# A helical minibinder against an actinomycete RNA polymerase

The target was an RNA polymerase protein from Actinomycetes, or possibly one domain of it.

Target sequence: MNDPHERFTDLYDRHYRSVLGYALLRADRGAAEDVVSETFLVAWRRLEEMPEAELPWLLGVARNLLAKQRDSRRRGLSLVDRVTALSTTHDHVAWDVAEHVVDRQSALAALASLPERDVEALALATWHGLPPDQAAAVMGCSVRTYNVRLHRARGRLARALRSEPKAARPTAPAVPRRYAEEA

Its site was mostly helical, with nonpolar patches bordered by charged residues and loops. The binder was a 63-residue design with two helices joined by a loop.

Starting sequence: MTELEEVKEYLKELKETKKKLKKLLKSPKSSVETYFYAFLSSIVVDVQIDDAEDLIKELEEEE

A model of the two together, with the target as the first chain:
Amino acid sequence: MNDPHERFTDLYDRHYRSVLGYALLRADRGAAEDVVSETFLVAWRRLEEMPEAELPWLLGVARNLLAKQRDSRRRGLSLVDRVTALSTTHDHVAWDVAEHVVDRQSALAALASLPERDVEALALATWHGLPPDQAAAVMGCSVRTYNVRLHRARGRLARALRSEPKAARPTAPAVPRRYAEEA
Amino acid sequence: MTELEEVKEYLKELKETKKKLKKLLKSPKSSVETYFYAFLSSIVVDVQIDDAEDLIKELEEEE
């Protein structure tokens, strides 16, 4: 019913940031922006084939494009290096918002310590409006496998965020910014 | 203050932080760096919320 240009613009506005966030987890900034551009170019060419579940389809395209980059067997910076390099630049706004409950270096170290599949599962679970079956489709696995990975990833991240990464479940107060964080 | 009360206060702070991060994620004025940090922080905060909710459940079972 809508004009194709208007429909594409609406699609882009709804999903651009989600696709960008996903790509930035998997690639440096330049490569991620290229993947986003290519993802939406594919979406434009196939607009008439766009399924109702728009976001999982777009993320699937982005995932394939990112996989092609890794197929070159040249690894760019690791997730650790990309996140660390980005975190040490000139971004004060996001740190100010979250600093009260999230120690920046601890959070980045914790995320960097996880396998990429764990970080991907956590990221897909963070997006509102992406139910588990659609997240599993993006990752190319069953819903059961996705849920197992998500549960494991959650536990690993929680442990990494505490000051004792190999400790059992905490019985002490979970106050991440108290004196334990810099001791 | 009890451990249960401390964790509930922490959970409240986490949920408030999540709301602020959502605003940064929706803002067209966010730089790429700000957007990405807000996204990473949101992943972390979501796990912290889940972990705090699990701990509250365990503590309430202890009475």

All structures were computer models, and their effects on binding were predicted, not measured. Each trial modified the incumbent, the best design up to that point.

## Helix 2 and the outer contacts

Trial 1 introduced aspartate in place of binder Thr34 and methionine in place of Gln48, leaving predicted affinity about the same. Thr34 had hydrogen-bonded to target Asp91, whereas aspartate lay against His92. Methionine exchanged a hydrogen bond to the backbone of target Val101 for contact with Val102. These hydrogen bonds appeared replaceable, and the starting design remained the incumbent.

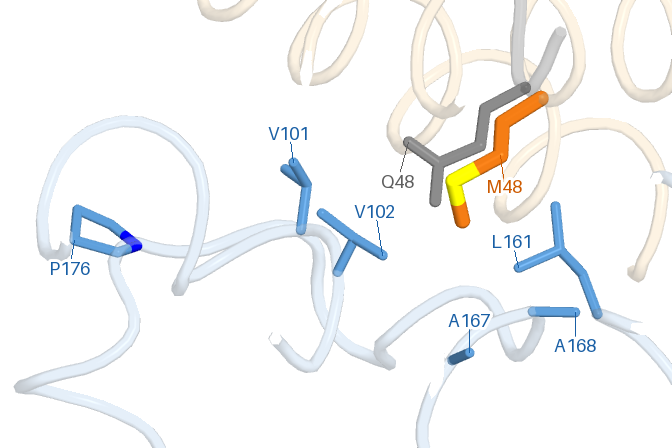
Methionine in place of Gln48 near target Val101, Val102 and Leu161, with the old side chain gray, the new one orange and target residues blue. The close-ups each come from a single predicted structure, whose polar contacts are dashed; only those that persist from model to model count as bonds in the text.

Trial 2 put glutamine in place of binder Leu21, methionine in place of Leu40, isoleucine in place of Val44 and tyrosine in place of Asp51. Predicted affinity decreased, and the set was discarded. Met40 and Ile44 reached more of the target's nonpolar surface, but Gln21 only grazed target Val97, where leucine had packed, and Tyr51 gave up a salt bridge to target Arg162. These losses may have outweighed the added packing, or the bulkier residues may have fitted poorly.

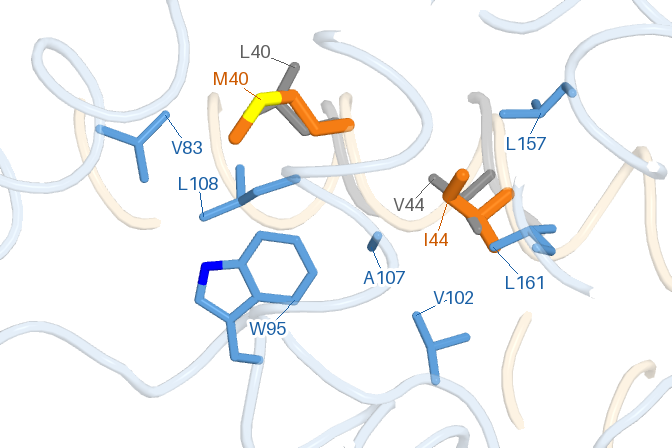
Isoleucine in place of Val44 and methionine in place of Leu40, with target Val83, Trp95, Val102 and Leu161.

In trial 3, the binder received lysine in place of Glu13, leucine in place of Phe36, isoleucine in place of Val44 and methionine in place of Val47. It was a far poorer predicted binder and was dropped. No reliable pose emerged, so the new contacts could not be read. The substitutions had altered a hydrogen-bond partner of target His100 and three hydrophobic residues along helix 2, and none could be singled out.

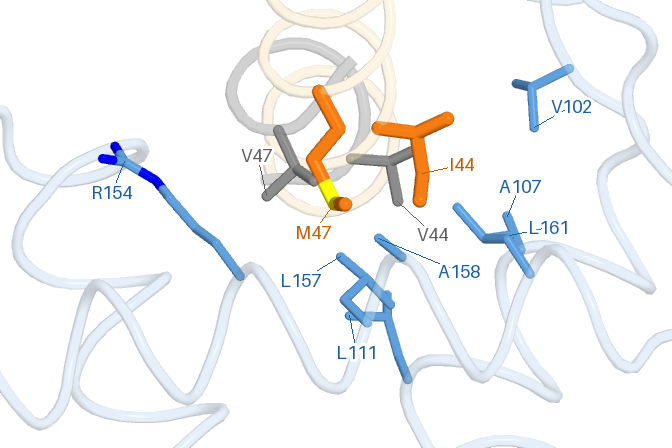
Isoleucine in place of Val44 and methionine in place of Val47, with target Leu111, Leu157 and Leu161.

Trial 4 combined lysine in place of binder Glu6, phenylalanine in place of Tyr10, asparagine in place of Ser27 and leucine in place of Ser42. The set was predicted to be harmless but no improvement, so the incumbent stood. Position 10 moved from target Ala174 and Pro176 to Val101 and Pro170, and Leu42 settled against target Thr126. Asn27 lost a backbone hydrogen bond to target Arg17, while Lys6 found no steady partner. Small gains and losses may have cancelled.

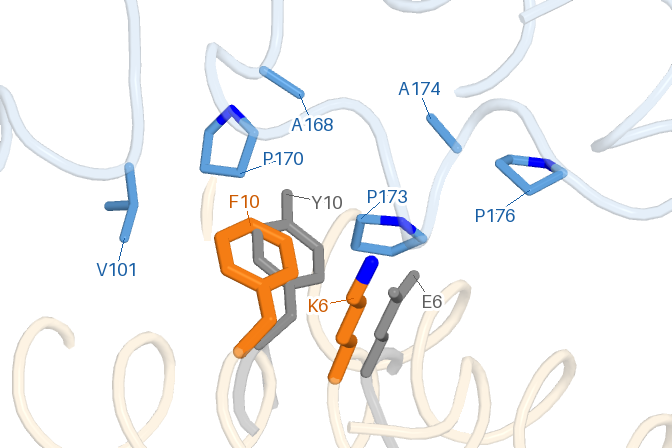
Phenylalanine in place of Tyr10 and lysine in place of Glu6, with target Val101, Pro170, Ala174 and Pro176.

## The middle of helix 2 and its neighbours

Trial 5, with lysine in place of binder Phe36 and glutamate in place of Asp54, was predicted to weaken binding greatly and was rejected. Position 54 made no steady contact in either form, which pointed to position 36. The phenyl ring had rested on target Leu24, Leu25 and Leu86. Lysine lost Leu25 and brought a charge among leucines that could not compensate for its loss of water.

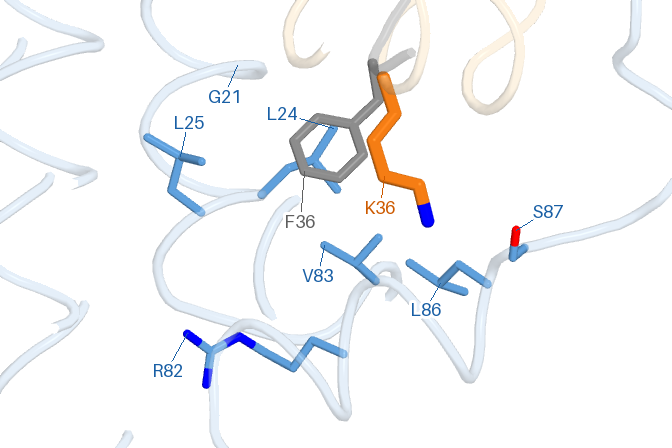
Lysine in place of Phe36, with target Leu24, Leu25 and Leu86.

Trial 6 used isoleucine in place of both binder Tyr35 and Phe36, phenylalanine in place of Tyr37 and valine in place of Ile43. The result was a poorer predicted binder and was not kept. All four positions still touched the target, but Ile36 lost target Leu25, Phe37 lost a hydrogen bond to the backbone of target Ser87, and Val43 lost target Ala123. New contacts also formed, so the explanation was unclear, although branched side chains may have fitted less well than flat rings.

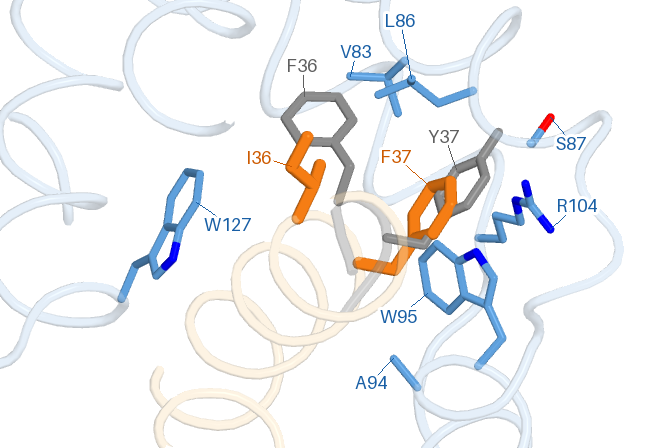
Phenylalanine in place of Tyr37 and isoleucine in place of Phe36, with target Val83, Leu86, Ser87 and Trp95.

Trial 7 placed arginine at binder Leu25 and asparagine at Phe36. Predicted affinity fell sharply, and the incumbent was retained. Where leucine had made no steady contact, arginine reached target Trp127 and hydrogen-bonded to the backbone of Thr126. The small, polar Asn36, however, scarcely met target Leu24 and Leu86. As in trial 5, losing the ring from this hydrophobic patch was the likelier cause.

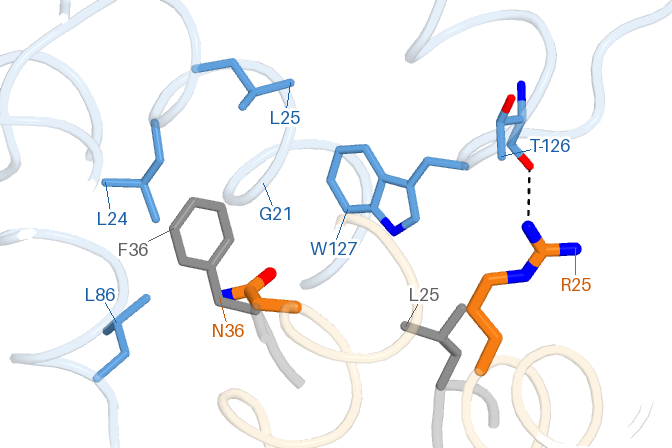
Asparagine in place of Phe36 and arginine in place of Leu25, with target Leu24, Leu86, Thr126 and Trp127.

Trial 8 introduced tyrosine in place of binder Leu14, asparagine in place of Leu24, valine in place of Phe39 and glycine in place of Ser41. These were predicted to be very harmful and were discarded. Tyr14 still met target Val101, but Asn24 largely withdrew from target Val93, Ala94 and Val97. Val39 kept only target Trp127, losing Gly21, Leu25 and Ala123, and Gly41 lost a marginal contact with target Ala98. A polar amide facing valines was one plausible cost among several.

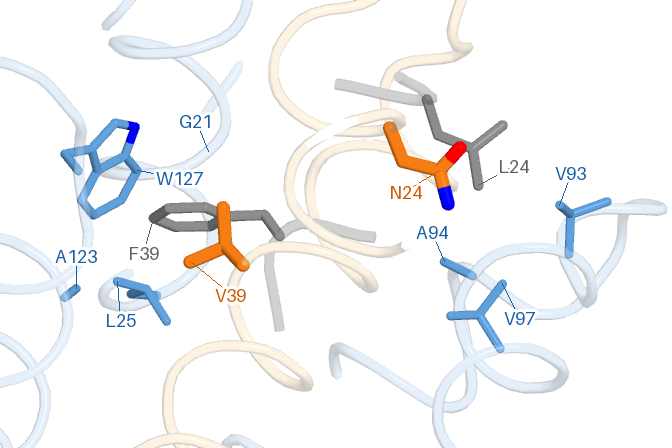
Valine in place of Phe39 and asparagine in place of Leu24, with target Val93, Val97, Ala123 and Trp127.

In trial 9, lysine in place of binder Leu40 and phenylalanine in place of Leu55 were predicted to diminish binding severely, and neither was kept. The model gave no dependable pose. Leu40 had packed against target Leu111 while Leu55 had no steady partner, so a charge in the hydrophobic core was the more probable explanation.

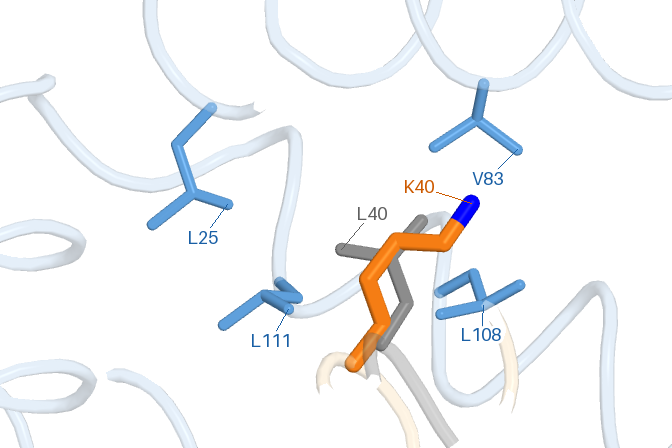
Lysine in place of Leu40, with target Val83, Leu108 and Leu111.

## Helix 1, the loop and the start of helix 2

Trial 10 put phenylalanine in place of binder Tyr10, glutamine in place of Glu13, alanine in place of Ser41 and tyrosine in place of Leu55. Predicted affinity increased, and this design became the incumbent. Phe10 moved onto target Val101, Ala41 packed against target Trp95, and Tyr55 reached target Arg178, while Gln13 lost the hydrogen bond to target His100. Added packing may have explained the gain, although Phe10 had brought no net benefit alongside the other substitutions of trial 4.

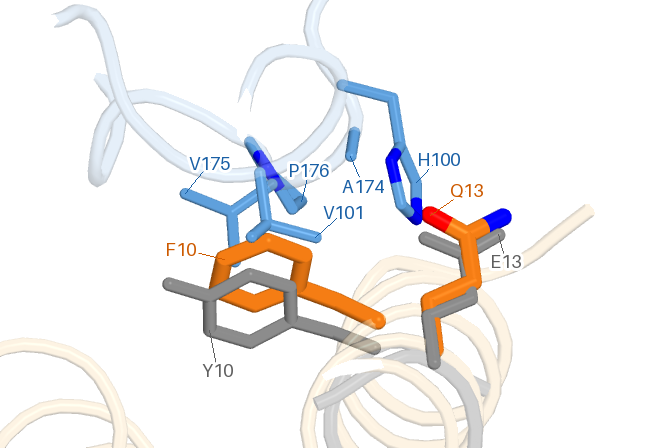
Phenylalanine in place of Tyr10 and glutamine in place of Glu13, with target His100, Val101 and Ala174.

Trial 11, with phenylalanine in place of binder Val32 and glycine in place of Tyr37, was predicted to strengthen binding, and both were carried forward. Valine had touched target Leu20 and Arg29, whereas the ring spread across Arg17, Leu20, Gly21 and Leu24. Glycine surrendered the tyrosine's packing and hydrogen bonds at target Val83 and Ser87, and binder Leu40 now reached target Trp95. Removing the bulky tyrosine may have let the helix settle differently, but the two effects were not separated.

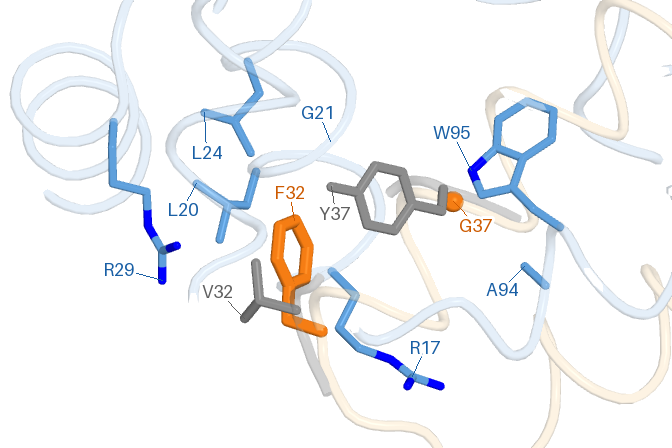
Glycine in place of Tyr37 and phenylalanine in place of Val32, with target Arg17, Leu20, Leu24 and Trp95.

Trial 12 combined valine in place of binder Thr17, methionine in place of Leu24, threonine in place of Ser30 and glycine in place of Phe39. The set was predicted to boost binding and became the incumbent. Val17 stayed on target Ala98 and Val101, Met24 added target Val97, and Thr30 preserved a backbone hydrogen bond to target Arg17. Gly39 made little contact, but binder Leu25 and Tyr35 now packed on target Trp127, perhaps using the vacated space. The ring at 39 was thus dispensable here, which cautioned against blaming trial 8 on its loss alone.

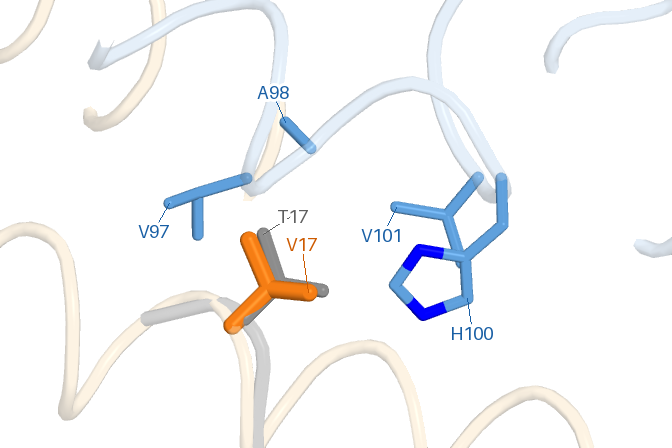
Valine in place of Thr17, with target Val97, Ala98 and Val101.

In trial 13, arginine in place of binder Glu6 and aspartate in place of Thr34 were predicted to be neutral, and the incumbent stayed. The previously idle position 6 reached target Ala174 and Pro176, but lay near the like charge of Arg177. Asp34 traded the hydrogen bond to target Asp91 for bonds to the backbone of Val93 and Ala94. As in trial 1, position 34 appeared tolerant.

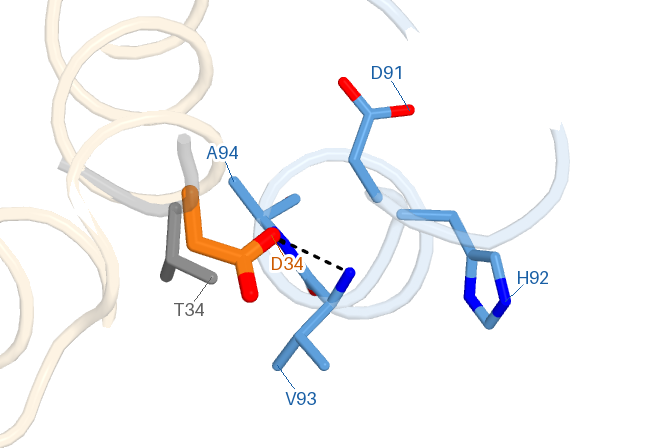
Aspartate in place of Thr34, with target Asp91, His92, Val93 and Ala94.

Trial 14 introduced glutamate in place of binder Thr30, alanine in place of Tyr35, tyrosine in place of Phe36 and glutamate in place of Asp46. It was predicted to weaken binding and was set aside. Glu30 kept its backbone bond, but Ala35 forfeited packing and hydrogen bonds at target Ser18 and Trp127. Tyr36 lost target Leu25, and Glu46 lost both the hydrogen bond to target Thr126 and the salt bridge to Arg154. Any of these losses could have contributed.

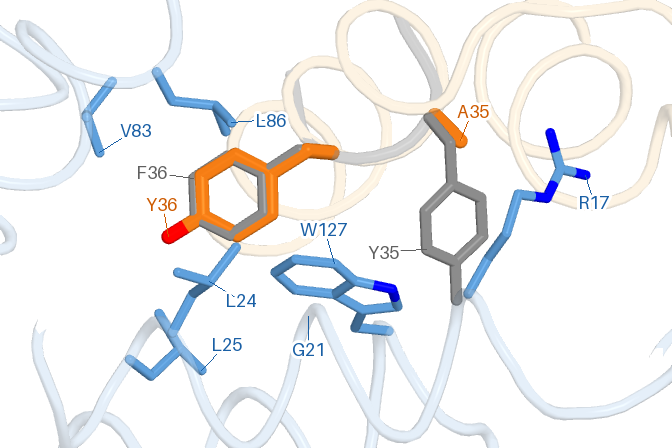
Tyrosine in place of Phe36 and alanine in place of Tyr35, with target Arg17, Leu25, Leu86 and Trp127.

Trial 15 put tryptophan in place of binder Phe10, threonine in place of Val17, asparagine in place of Pro28 and leucine in place of Phe32. Predicted affinity was essentially unchanged, so none was adopted. Trp10 added a hydrogen bond to the backbone of target Val101, Thr17 regained target Val97, and position 28 still only brushed target Arg17. Leu32 touched just that arginine, so either the ring's wider contacts mattered little or the other substitutions compensated.

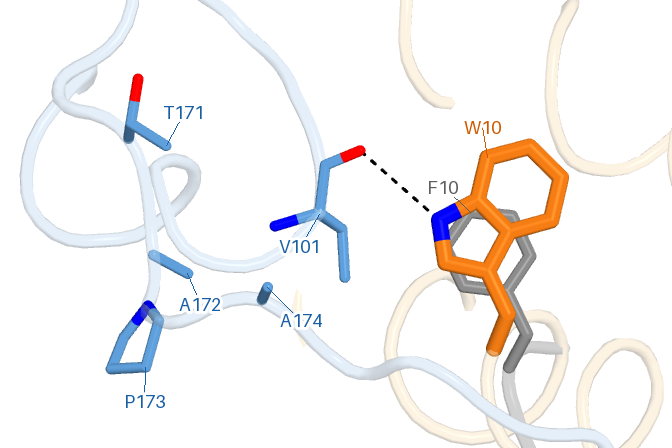
Tryptophan in place of Phe10, with target Val101, Pro173 and Ala174.

## What the target wants from a binder

The best design carried the substitutions of trials 10, 11 and 12. It was a far better predicted binder than the start, with a confidently modelled interface.

Final sequence: MTELEEVKEFLKQLKEVKKKLKKMLKSPKTSFETYFGAGLASIVVDVQIDDAEDYIKELEEEE

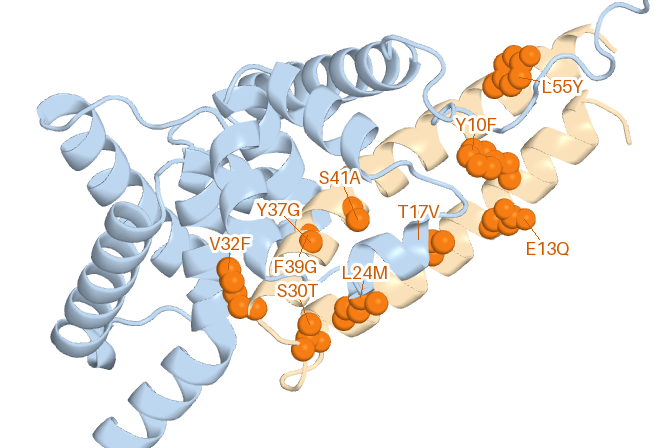
The final complex, with the target pale blue, the binder pale orange and side chains that differ from the start as orange spheres.

The predictions favored a hydrophobic face on helix 2, centred on Phe36 against target Leu24, Leu25, Val83, Leu86 and Trp127. Every design that replaced this ring fared worse, though always with other substitutions present. Binder Leu40, Ile43, Val44 and Val47 extended that face across target Leu111, Leu122, Leu157 and Leu161, and no set that resized them helped. Tyr35 supplied both a ring and hydrogen bonds near target Ser18 and Trp127.

Beside this core, the predictions favored glycine at binder positions 37 and 39 and alanine at 41, each adopted as part of a set. Helix 1 suited nonpolar side chains at 10, 14, 21 and 24, facing the target stretch from Val93 to Val101. At the edge, binder Asp46, Asp50 and Asp51 paired with target Arg154 and Arg162, while positions 6, 17, 32 and 34 allowed some variation. The main things to avoid, by these predictions, were charged or polar residues at 36 and 40 and, less certainly, amides at 21 and 24.